# Tuning a nanobody against a katanin p80 domain

The target is a katanin p80 subunit C-terminal domain-containing protein from Brassicaceae.

Target sequence: MEKMADNAVTADVLVIITERNEILTLDTCTSLLPILTGLIEIDMDQHLSVSLDLLLKLVRMYGSPIYSTLSAPASVGVDIQAKQMLRYSRCFVELEKAKACLPSLSRGGLVAKTVLELNLAFQEVS

Starting nanobody, numbered sequentially rather than by an antibody scheme: DVQLQASGGGSVQAGGSLRLSCVASQNLSTDSVWGWYRQVPGSQRERVALIDNKSTAYAGSVEGRFTISRDNAKNSIYLQMNNLKPEDSAVYYCRALDDKDYWGQGTQVTVSS

A model of the two together, with the target as the first chain:
Amino acid sequence: MEKMADNAVTADVLVIITERNEILTLDTCTSLLPILTGLIEIDMDQHLSVSLDLLLKLVRMYGSPIYSTLSAPASVGVDIQAKQMLRYSRCFVELEKAKACLPSLSRGGLVAKTVLELNLAFQEVS
Amino acid sequence: DVQLQASGGGSVQAGGSLRLSCVASQNLSTDSVWGWYRQVPGSQRERVALIDNKSTAYAGSVEGRFTISRDNAKNSIYLQMNNLKPEDSAVYYCRALDDKDYWGQGTQVTVSS
């Protein structure tokens, strides 16, 4: 997934990942989100649809715990709690970067429907 | 232990600019996540901006007007606040999340109309 010539292969792998919930852990999401952001910025129809579908799934699975974890100071300062909050915070930063790509999309049809669902999903977890 | 010290607050008229600074007393890891939060009396503290070593994220209400930046050599983050509005008036707190969750003491920003 490291070279630009692999975008079509990357998109095919993302379809498989989207269908398998057991792969979608918090750490996997943090690693996937920069890839999704890059594909959204490329703005090609096949890659865009897959990337938005996976992004929507990640928001639905992790959005609530990510946003709620970052809302207030931690009541406990133990190392394990702070490291877990750090993992959520790293995921959050990547998630917000992907979200910031959405307003520049001016596509219709299925893409527009998915962007609408994404905006609603982000609104629900914020 | 690490202490964060925030500075740069003050009073400014609407449309003006301010730059906040936050410095850590010791180096934090490059994997740490830092941020700015703000609080109006009687309300919960809200997230304004976050930064790690790769990416930034902003609250929708400040996007396009505020810029967070990080200087690892100075153990510091900054918040450049442009086109300030009365709604931006708050105490601004810096946070650094690393091996522990560190918070600064806050700096007051007041924007008059």
């Amino acid at each position: 997934m490291e070279k630009m010539a692999d975008n079509a292969v990357t998109a095919d792998v993302l379809v498989i990942i989207t269908e398998r919930n057991e792969i979608l852990t918090l750490d996997t999401c943090t690693s996937l989100l920069p890839i999704l952001t890059g594909l959204i910025e490329i703005d090609m129809d096949q890659h865009l649809s897959v990337s938005l579908d996976l992004l929507l799934k990640l928001v639905r699975m992790y959005g609530s715990p990510i946003y709620s974890t970052l809302s207030a100071p931690a009541s406990v300062g133990v190392d394990i709690q702070a490291k877990q909050m750090l993992r959520y915070s790293r995921c959050f930063v990547e998630l917000e970067k992907a979200k910031a790509c959405l307003p520049s999309l001016s596509r219709g049809g299925l893409v527009a429907k998915t962007v609408l669902e994404l905006n609603l999903a982000f609104q629900e977890v914020s | 232990d690490v202490q964060l010290q925030a500075s740069g607050g003050g009073s400014v008229q609407a449309g003006g600019s301010l730059r906040l600074s936050c410095v850590a007393s010791q180096n934090l890891s490059t994997d740490s996540v830092w941020g700015w939060y703000r609080q109006v009396p009687g309300s919960q503290r809200e997230r304004v901006a976050l930064i790690d070593n790769k990416s930034t994220a902003y609250a929708g209400s400040v996007e396009g007007r505020f810029t967070i930046s990080r200087d690892n050599a100075k153990n510091s983050i900054y918040l450049q606040m442009n086109n300030l509005k009365p709604e931006d008036s708050a105490v601004y707190y810096c946070r650094a999340l690393d091996d522990k969750d560190y918070w600064g003491q806050g700096t007051q920003v007041t924007v008059s109309s």

All structures and binding effects here come from computation, not measurement.

## Trial 1: R95A+D99Y

In the binder's CDR3, Arg95 grazes target Leu70, Ala74 and Met85, while Asp99 grazes target Asp79 and Ala82. R95A+D99Y is predicted to be a large regression from the starting design, which remains the template, meaning the best design so far.

The variant has no reliable placement on the target. At least one of these lightly engaged positions seems to matter, but the pair cannot tell us which.

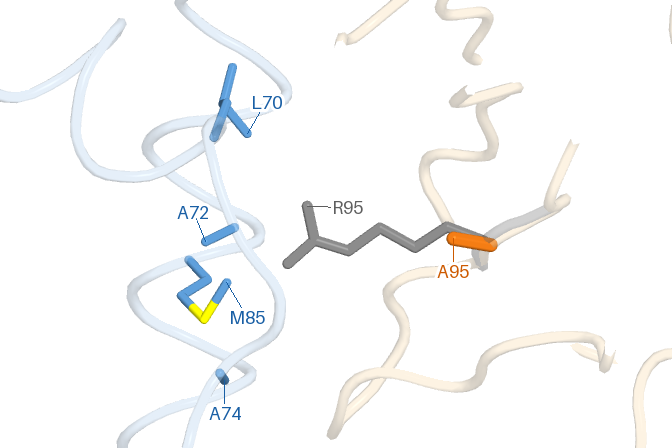
R95A laid onto the template's pose near target Leu70, Ala74 and Met85, with the old side chain gray, the new one orange and target residues blue. The close-ups each come from a single predicted structure, whose polar contacts are dashed; some don't hold up in repeat predictions, and the text doesn't count them.

## Trial 2: V33L+D99H

Val33 in CDR1 rests against target Leu86, Ser89 and Arg90, and binder Asp99 skims target Asp79 and Ala82. The predicted effect of V33L+D99H on binding is strongly negative.

No convincing complex emerges. Leucine may be too long to sit against this helix, although the histidine could also be responsible.

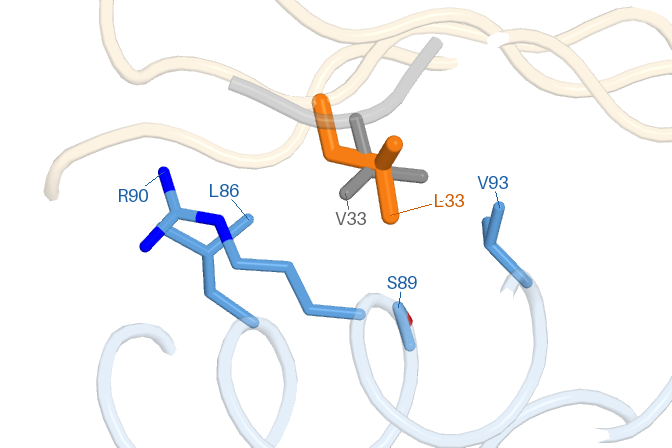
V33L beside target Leu86, Ser89, Arg90 and Val93.

## Trial 3: L97I+K100G

Let's talk about L97I+K100G. In CDR3, Leu97 lies against target Met85 and Leu86, and Lys100 just reaches target Asp79 and Ala82. The pair helps predicted binding and becomes the template.

Binder Ile97 keeps both hydrophobic partners, and Gly100 only brushes target Ala82. Framework Arg47 gains a hydrogen bond to the backbone of target Leu70. Glycine's flexibility may let the loop settle better, but neither substitution is tested alone.

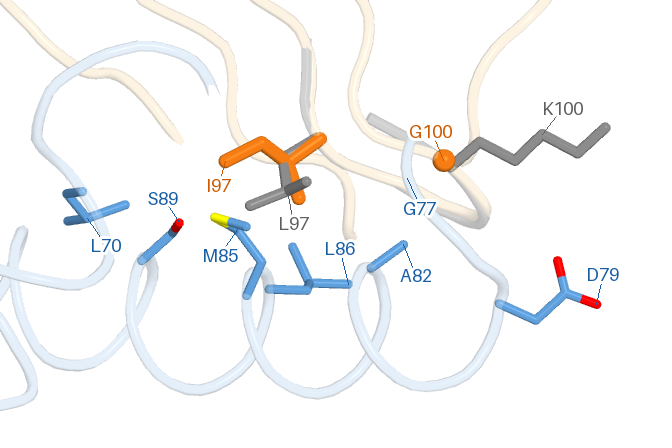
L97I+K100G with target Asp79, Ala82, Met85 and Leu86.

## Trial 4: T56A

Thr56 in CDR2 makes only glancing contact with target Val93 and Lys97. T56A improves modelled binding and is carried forward.

Alanine touches the same residues just as lightly, and binder Ser55 loses its hydrogen bond to target Glu94. The contacts do not explain this gain.

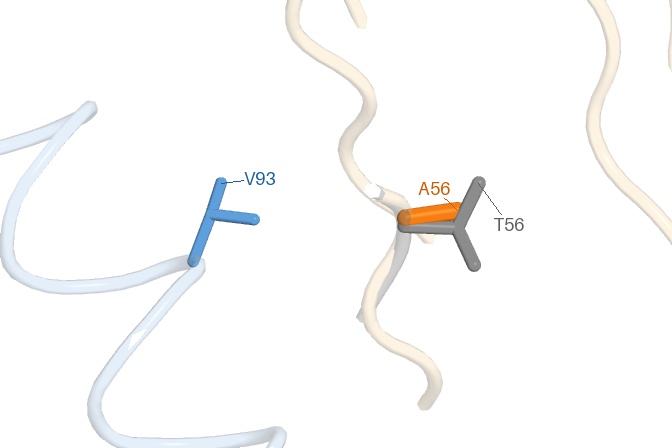
T56A next to target Val93.

## Trial 5: V33S+S55D+R95L

Binder Val33 sits on target Leu86, Ser89 and Arg90, Ser55 packs against and hydrogen-bonds to target Lys97, and Arg95 skims target Leu70, Ser71 and Met85. For V33S+S55D+R95L, predicted binding strength shrinks, so the template stays.

Ser33 hydrogen-bonds to target Ser89, and Leu95 grazes target Pro73. Asp55 forms a salt bridge with target Lys97 but also approaches the negative target Glu94. That repulsion could offset the bridge, and reduced packing at position 33 or the missing arginine could cost more.

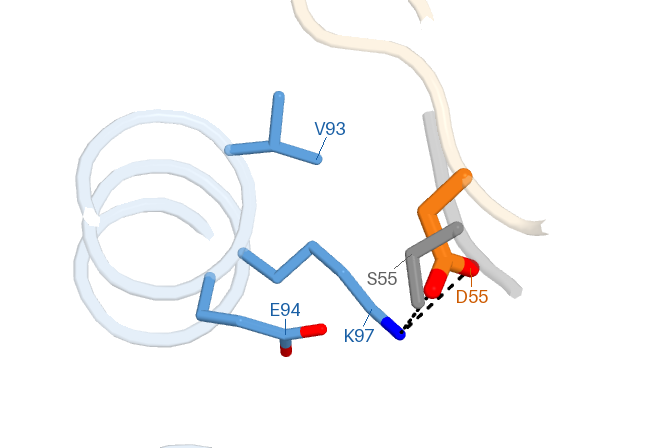
S55D with target Val93, Glu94 and Lys97.

## Trial 6: R95F

This time binder Arg95, in light contact with target Leu70, Ser71 and Met85, changes alone. Carrying R95F, the binder is expected to bind worse than the template.

The ring packs against target Pro73, as does binder Tyr37, but Tyr37 and binder Arg45 both leave target Ala72. The new packing apparently cannot replace what a long, flexible, charged side chain offers beside this target loop.

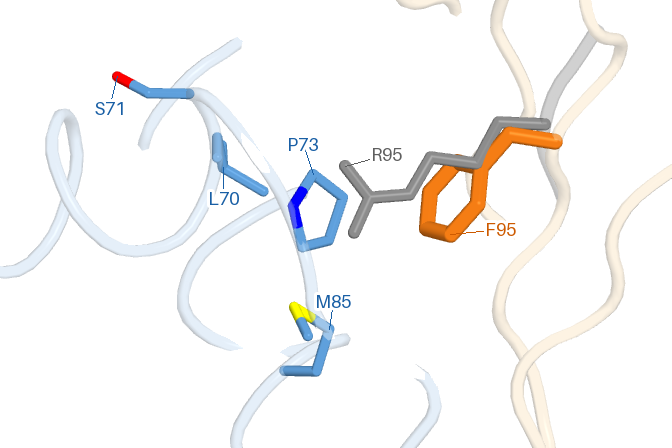
R95F among target Leu70, Ser71, Pro73 and Met85.

## Trial 7: V33N+A56T

Binder Val33 covers target Leu86, Ser89 and Arg90, while Ala56 brushes target Val93 and Lys97. V33N+A56T comes out as a large predicted regression from the template.

Asn33 packs only against target Ser89, and Thr56 keeps the same faint contacts. Restoring threonine undoes an earlier gain, so the thinner packing at position 33 is probably not the whole explanation.

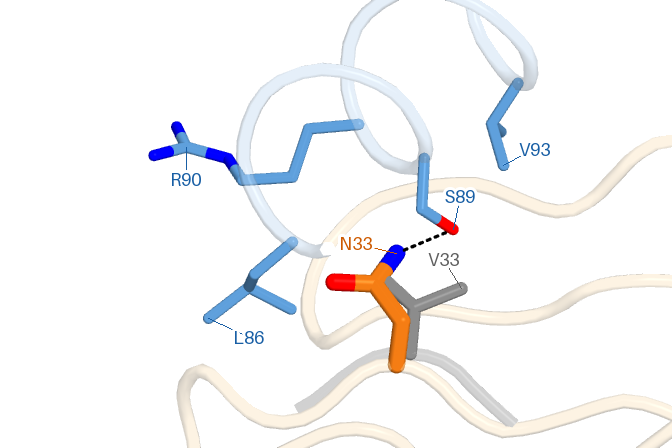
V33N facing target Leu86, Ser89 and Arg90.

## Trial 8: D31L+D52S+I97F

In the template, Asp31 lightly touches target Leu86 and Arg90, Asp52 sits near the like-charged target Glu94, and Ile97 rests on target Met85 and Leu86. The computed effect of D31L+D52S+I97F on binding is positive, and all three enter the template.

Leu31 packs against target Arg90 and makes a backbone hydrogen bond to it. Ser52 removes a negative charge near target Glu94, and binder Ser55 switches its hydrogen bond from target Lys97 to that glutamate. Phe97 keeps its predecessor's partners and adds target Leu70 and Ser89. Less repulsion and broader packing are both plausible reasons, but the credit cannot be divided.

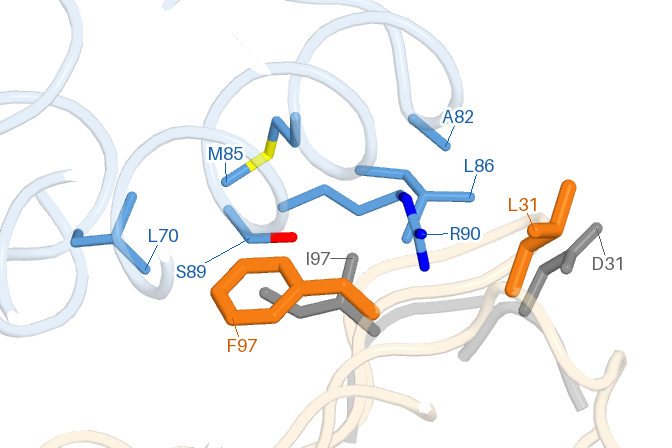
I97F and D31L with target Leu70, Met85, Leu86, Ser89 and Arg90.

## Trial 9: R95G

Consider R95G, which removes a binder arginine that now hydrogen-bonds to the backbone of target Ser71. It badly hurts predicted binding.

Glycine makes no lasting contact, and the binder shifts. Its Leu50 and Ala57 come off target Val93, and its Ser55 loses target Glu94. These distant losses suggest that the arginine helps position the whole nanobody.

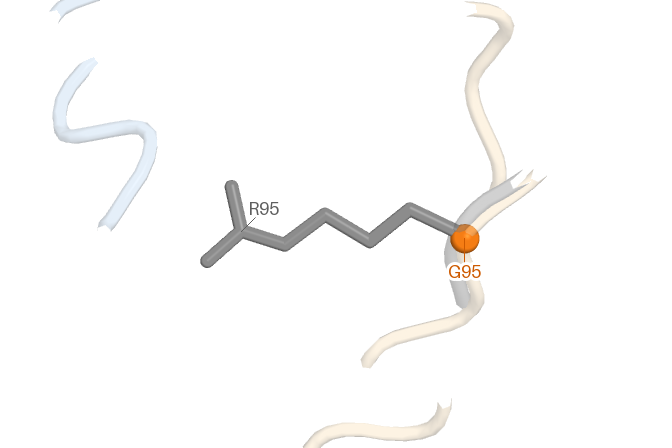
R95G with the old binder laid onto the new pose and no target residue close enough to draw.

## Trial 10: L31E

Binder Leu31 meets target Arg90 through packing and a backbone hydrogen bond. L31E has essentially no effect on predicted binding, so leucine stays.

Glutamate keeps the backbone bond and trades packing for a salt bridge. Arginine offers both an aliphatic stem and a charged tip, and engaging either seems about equally useful here.

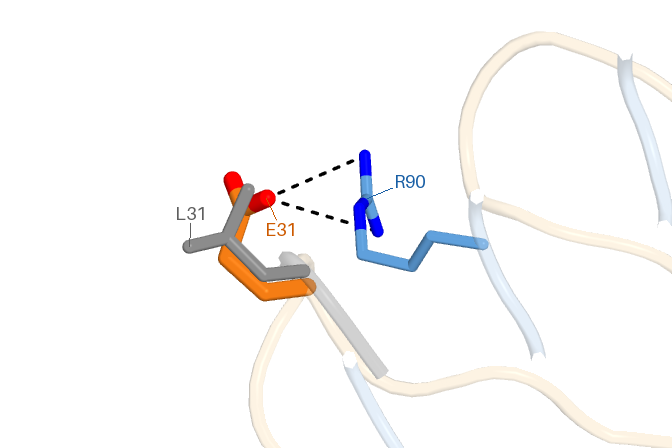
L31E beside target Arg90.

## Trial 11: A56F+A57W

In CDR2, Ala56 skims target Val93 and Lys97, while Ala57 nestles against target Val93 and Glu96. With A56F+A57W, computed binding strength drops.

Trp57 packs against target Phe92 and Glu96 and hydrogen-bonds to the latter, while Phe56 hardly reaches target Val93. Position 57 no longer packs on that valine, so the two rings may spoil a close fit despite their new contacts.

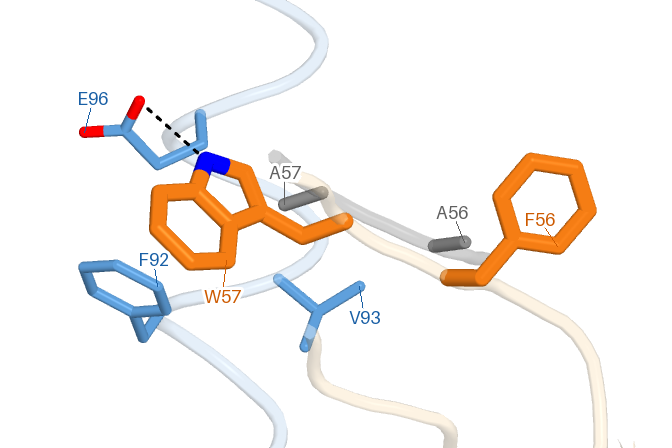
A56F+A57W with target Phe92, Val93 and Glu96.

## Trial 12: S55N+A57V+F97I

Binder Ser55 hydrogen-bonds to target Glu94 and leans on target Lys97. Ala57 meets target Val93 and Glu96, and Phe97 spans target Leu70, Met85, Leu86 and Ser89. Carrying S55N+A57V+F97I, the binder is predicted to bind much like the template, which is kept.

Asn55 preserves serine's contacts, Val57 adds target Lys97, and Ile97 covers only target Met85 and Leu86. Gains and losses may cancel, or each substitution may matter little.

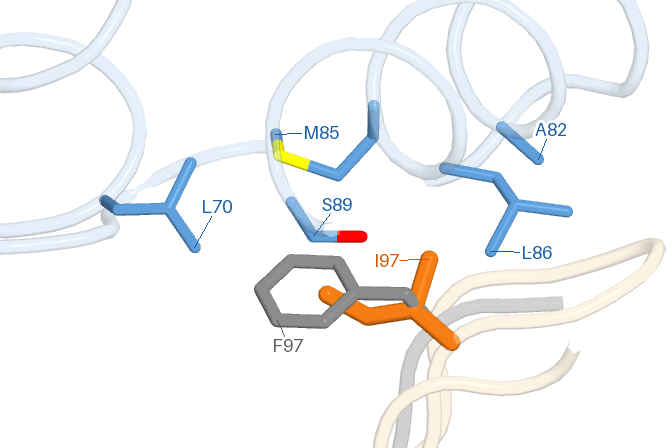
F97I against target Leu70, Met85, Leu86 and Ser89.

## Trial 13: V33W+F97Q+D98V

Binder Val33 and Phe97 share target Leu86 and Ser89 among their packing partners, and Asp98 grazes target Ala82 and Leu86. V33W+F97Q+D98V is a major predicted step back from the template.

There is no dependable bound structure to inspect. Tryptophan may crowd the helix while glutamine takes away hydrophobic surface, and a contribution from Val98 cannot be excluded.

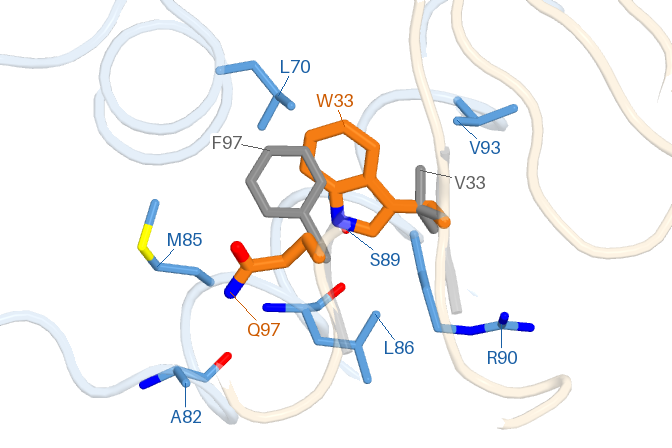
V33W and F97Q laid onto the template's pose near target Leu70, Met85, Leu86, Ser89 and Arg90.

## Trial 14: V33N+S55Y+D98V

Binder Val33 lies on target Leu86, Ser89 and Arg90, Ser55 engages target Glu94 and Lys97, and Asp98 brushes target Ala82 and Leu86. The modelled effect of V33N+S55Y+D98V on binding is about neutral, leaving the template unchanged.

Asn33 packs against target Leu86 and Ser89 and hydrogen-bonds to the serine. Tyr55 gives up its hydrogen bond but spreads over target Val93, Glu96 and Lys97, while Val98 stays peripheral. Asparagine, which is close to valine in size, fares better here than in trial 7, so its effect probably depends on the surrounding residues.

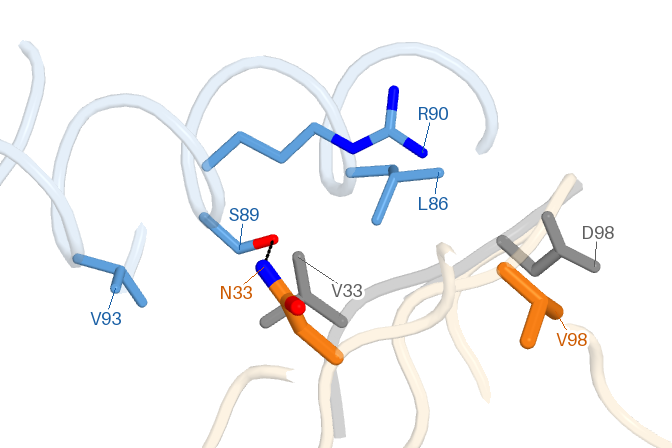
V33N and D98V with target Leu86, Ser89 and Arg90.

## Trial 15: R95Y

Take R95Y, at the binder arginine that hydrogen-bonds to the backbone of target Ser71. It severely hurts predicted binding.

The variant finds no credible docking position. Tyrosine can donate a hydrogen bond, but its rigid, uncharged ring probably cannot reproduce arginine's geometry.

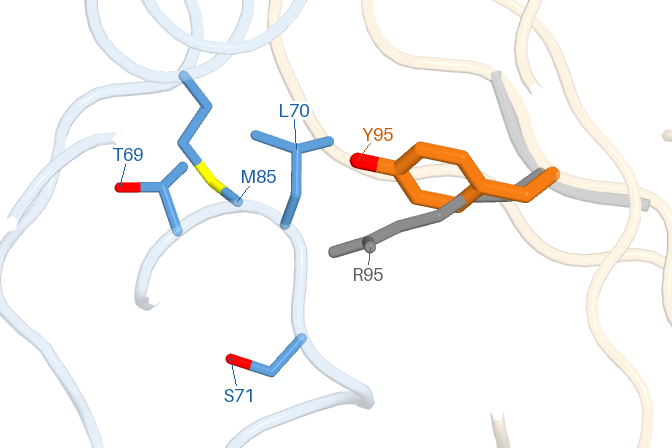
R95Y laid onto the template's pose beside target Thr69, Leu70, Ser71 and Met85.

## Trial 16: A57D

The methyl group of binder Ala57 sits against target Val93 and Glu96. A57D greatly weakens computed binding.

No trustworthy pose results. The likely problem is a carboxylate forced between a hydrophobic valine and a negative glutamate, where it would lose water and meet repulsion.

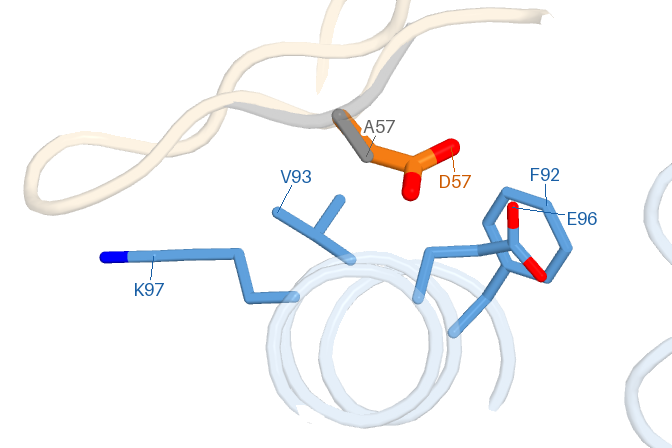
A57D laid onto the template's pose near target Phe92, Val93, Glu96 and Lys97.

## Trial 17: V33G

Binder Val33 fills the space against target Leu86, Ser89 and Arg90. For V33G, expected binding strength falls sharply.

Glycine scarcely reaches target Leu86 and Ser89. Binder Leu31 also loses its packing on target Arg90, and binder Leu50 on target Val93, which suggests that valine supports the contacts around it.

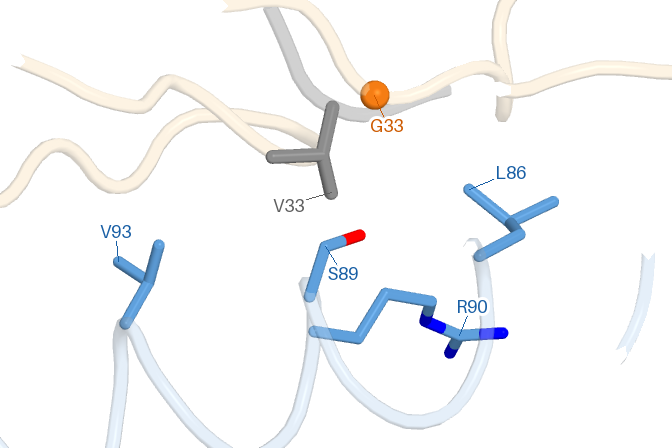
V33G opposite target Leu86, Ser89, Arg90 and Val93.

## Trial 18: V33H

The same valine, packed against target Leu86, Ser89 and Arg90, now becomes histidine. With V33H, the binder is predicted to bind far worse than the template.

The complex cannot be placed with confidence. The ring is probably too large for the site, in line with the leucine and tryptophan variants, though those carry other substitutions too.

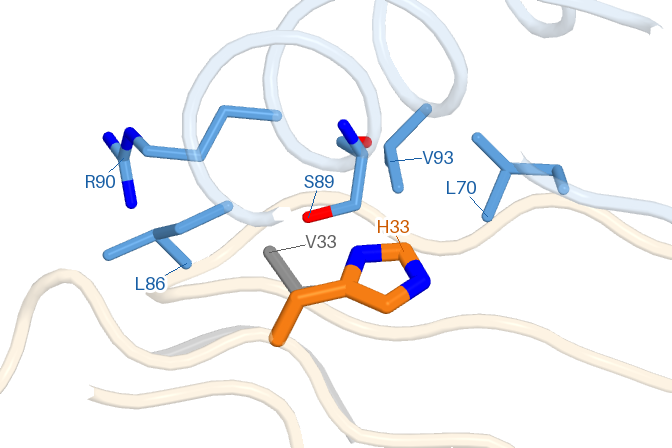
V33H laid onto the template's pose among target Leu70, Leu86, Ser89 and Arg90.

## Trial 19: L31Y+S55N

Binder Leu31 holds target Arg90 by packing and a backbone hydrogen bond, while Ser55 bonds to target Glu94 and rests on target Lys97. L31Y+S55N amounts to no real change in predicted binding, and the template stands.

Tyr31 keeps both of leucine's interactions, and Asn55 keeps the hydrogen bond without the packing. Both positions appear tolerant, perhaps because these replacements preserve the hydrogen bonds.

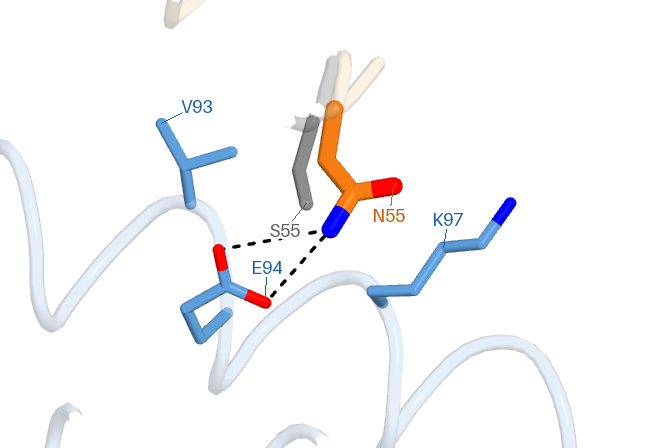
S55N with target Val93, Glu94 and Lys97.

## The best design and what this target wants

The best design comes from trial 8 and carries D31L+D52S+T56A+L97F+K100G relative to the start. It is predicted to bind far better than the starting nanobody, with moderate confidence in the modelled interface.

Final sequence: DVQLQASGGGSVQAGGSLRLSCVASQNLSTLSVWGWYRQVPGSQRERVALISNKSAAYAGSVEGRFTISRDNAKNSIYLQMNNLKPEDSAVYYCRAFDDGDYWGQGTQVTVSS

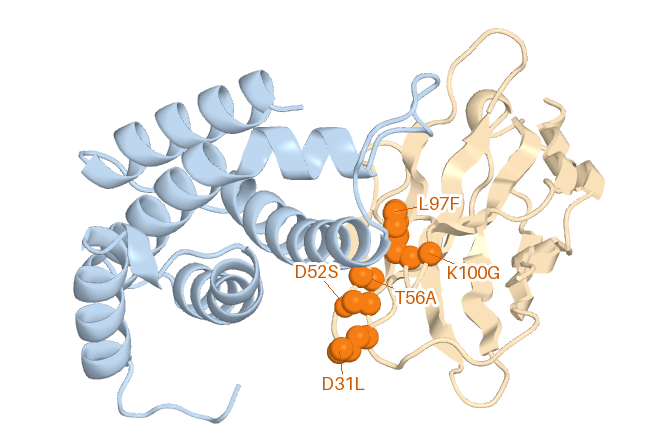
The whole final complex, with the target pale blue, the binder pale orange and side chains that differ from the start as orange spheres.

The predictions favor a compact side chain at binder position 33, against target Leu86, Ser89 and Arg90. Valine is the dependable choice, and asparagine is tolerated in only one combination. They also favor arginine at binder position 95, reaching the backbone of target Ser71, since every variant lacking it fares worse.

Around these, they favor a hydrophobic residue at position 97 over target Met85 and Leu86, where phenylalanine covers the most surface, and small nonpolar residues at 56 and 57 near target Val93. Binder Tyr37, Arg47, Leu50 and Trp103 add contacts around target Leu70, Pro73 and Phe92, but are never varied. Positions 31 and 55 leave more freedom, and Ser52 and Gly100 are supported only as parts of combinations.

The predictions argue against glycine or bulky residues at 33, paired aromatics at 56 and 57, and negative charge in CDR2 near target Glu94 and Glu96, most clearly at binder position 57.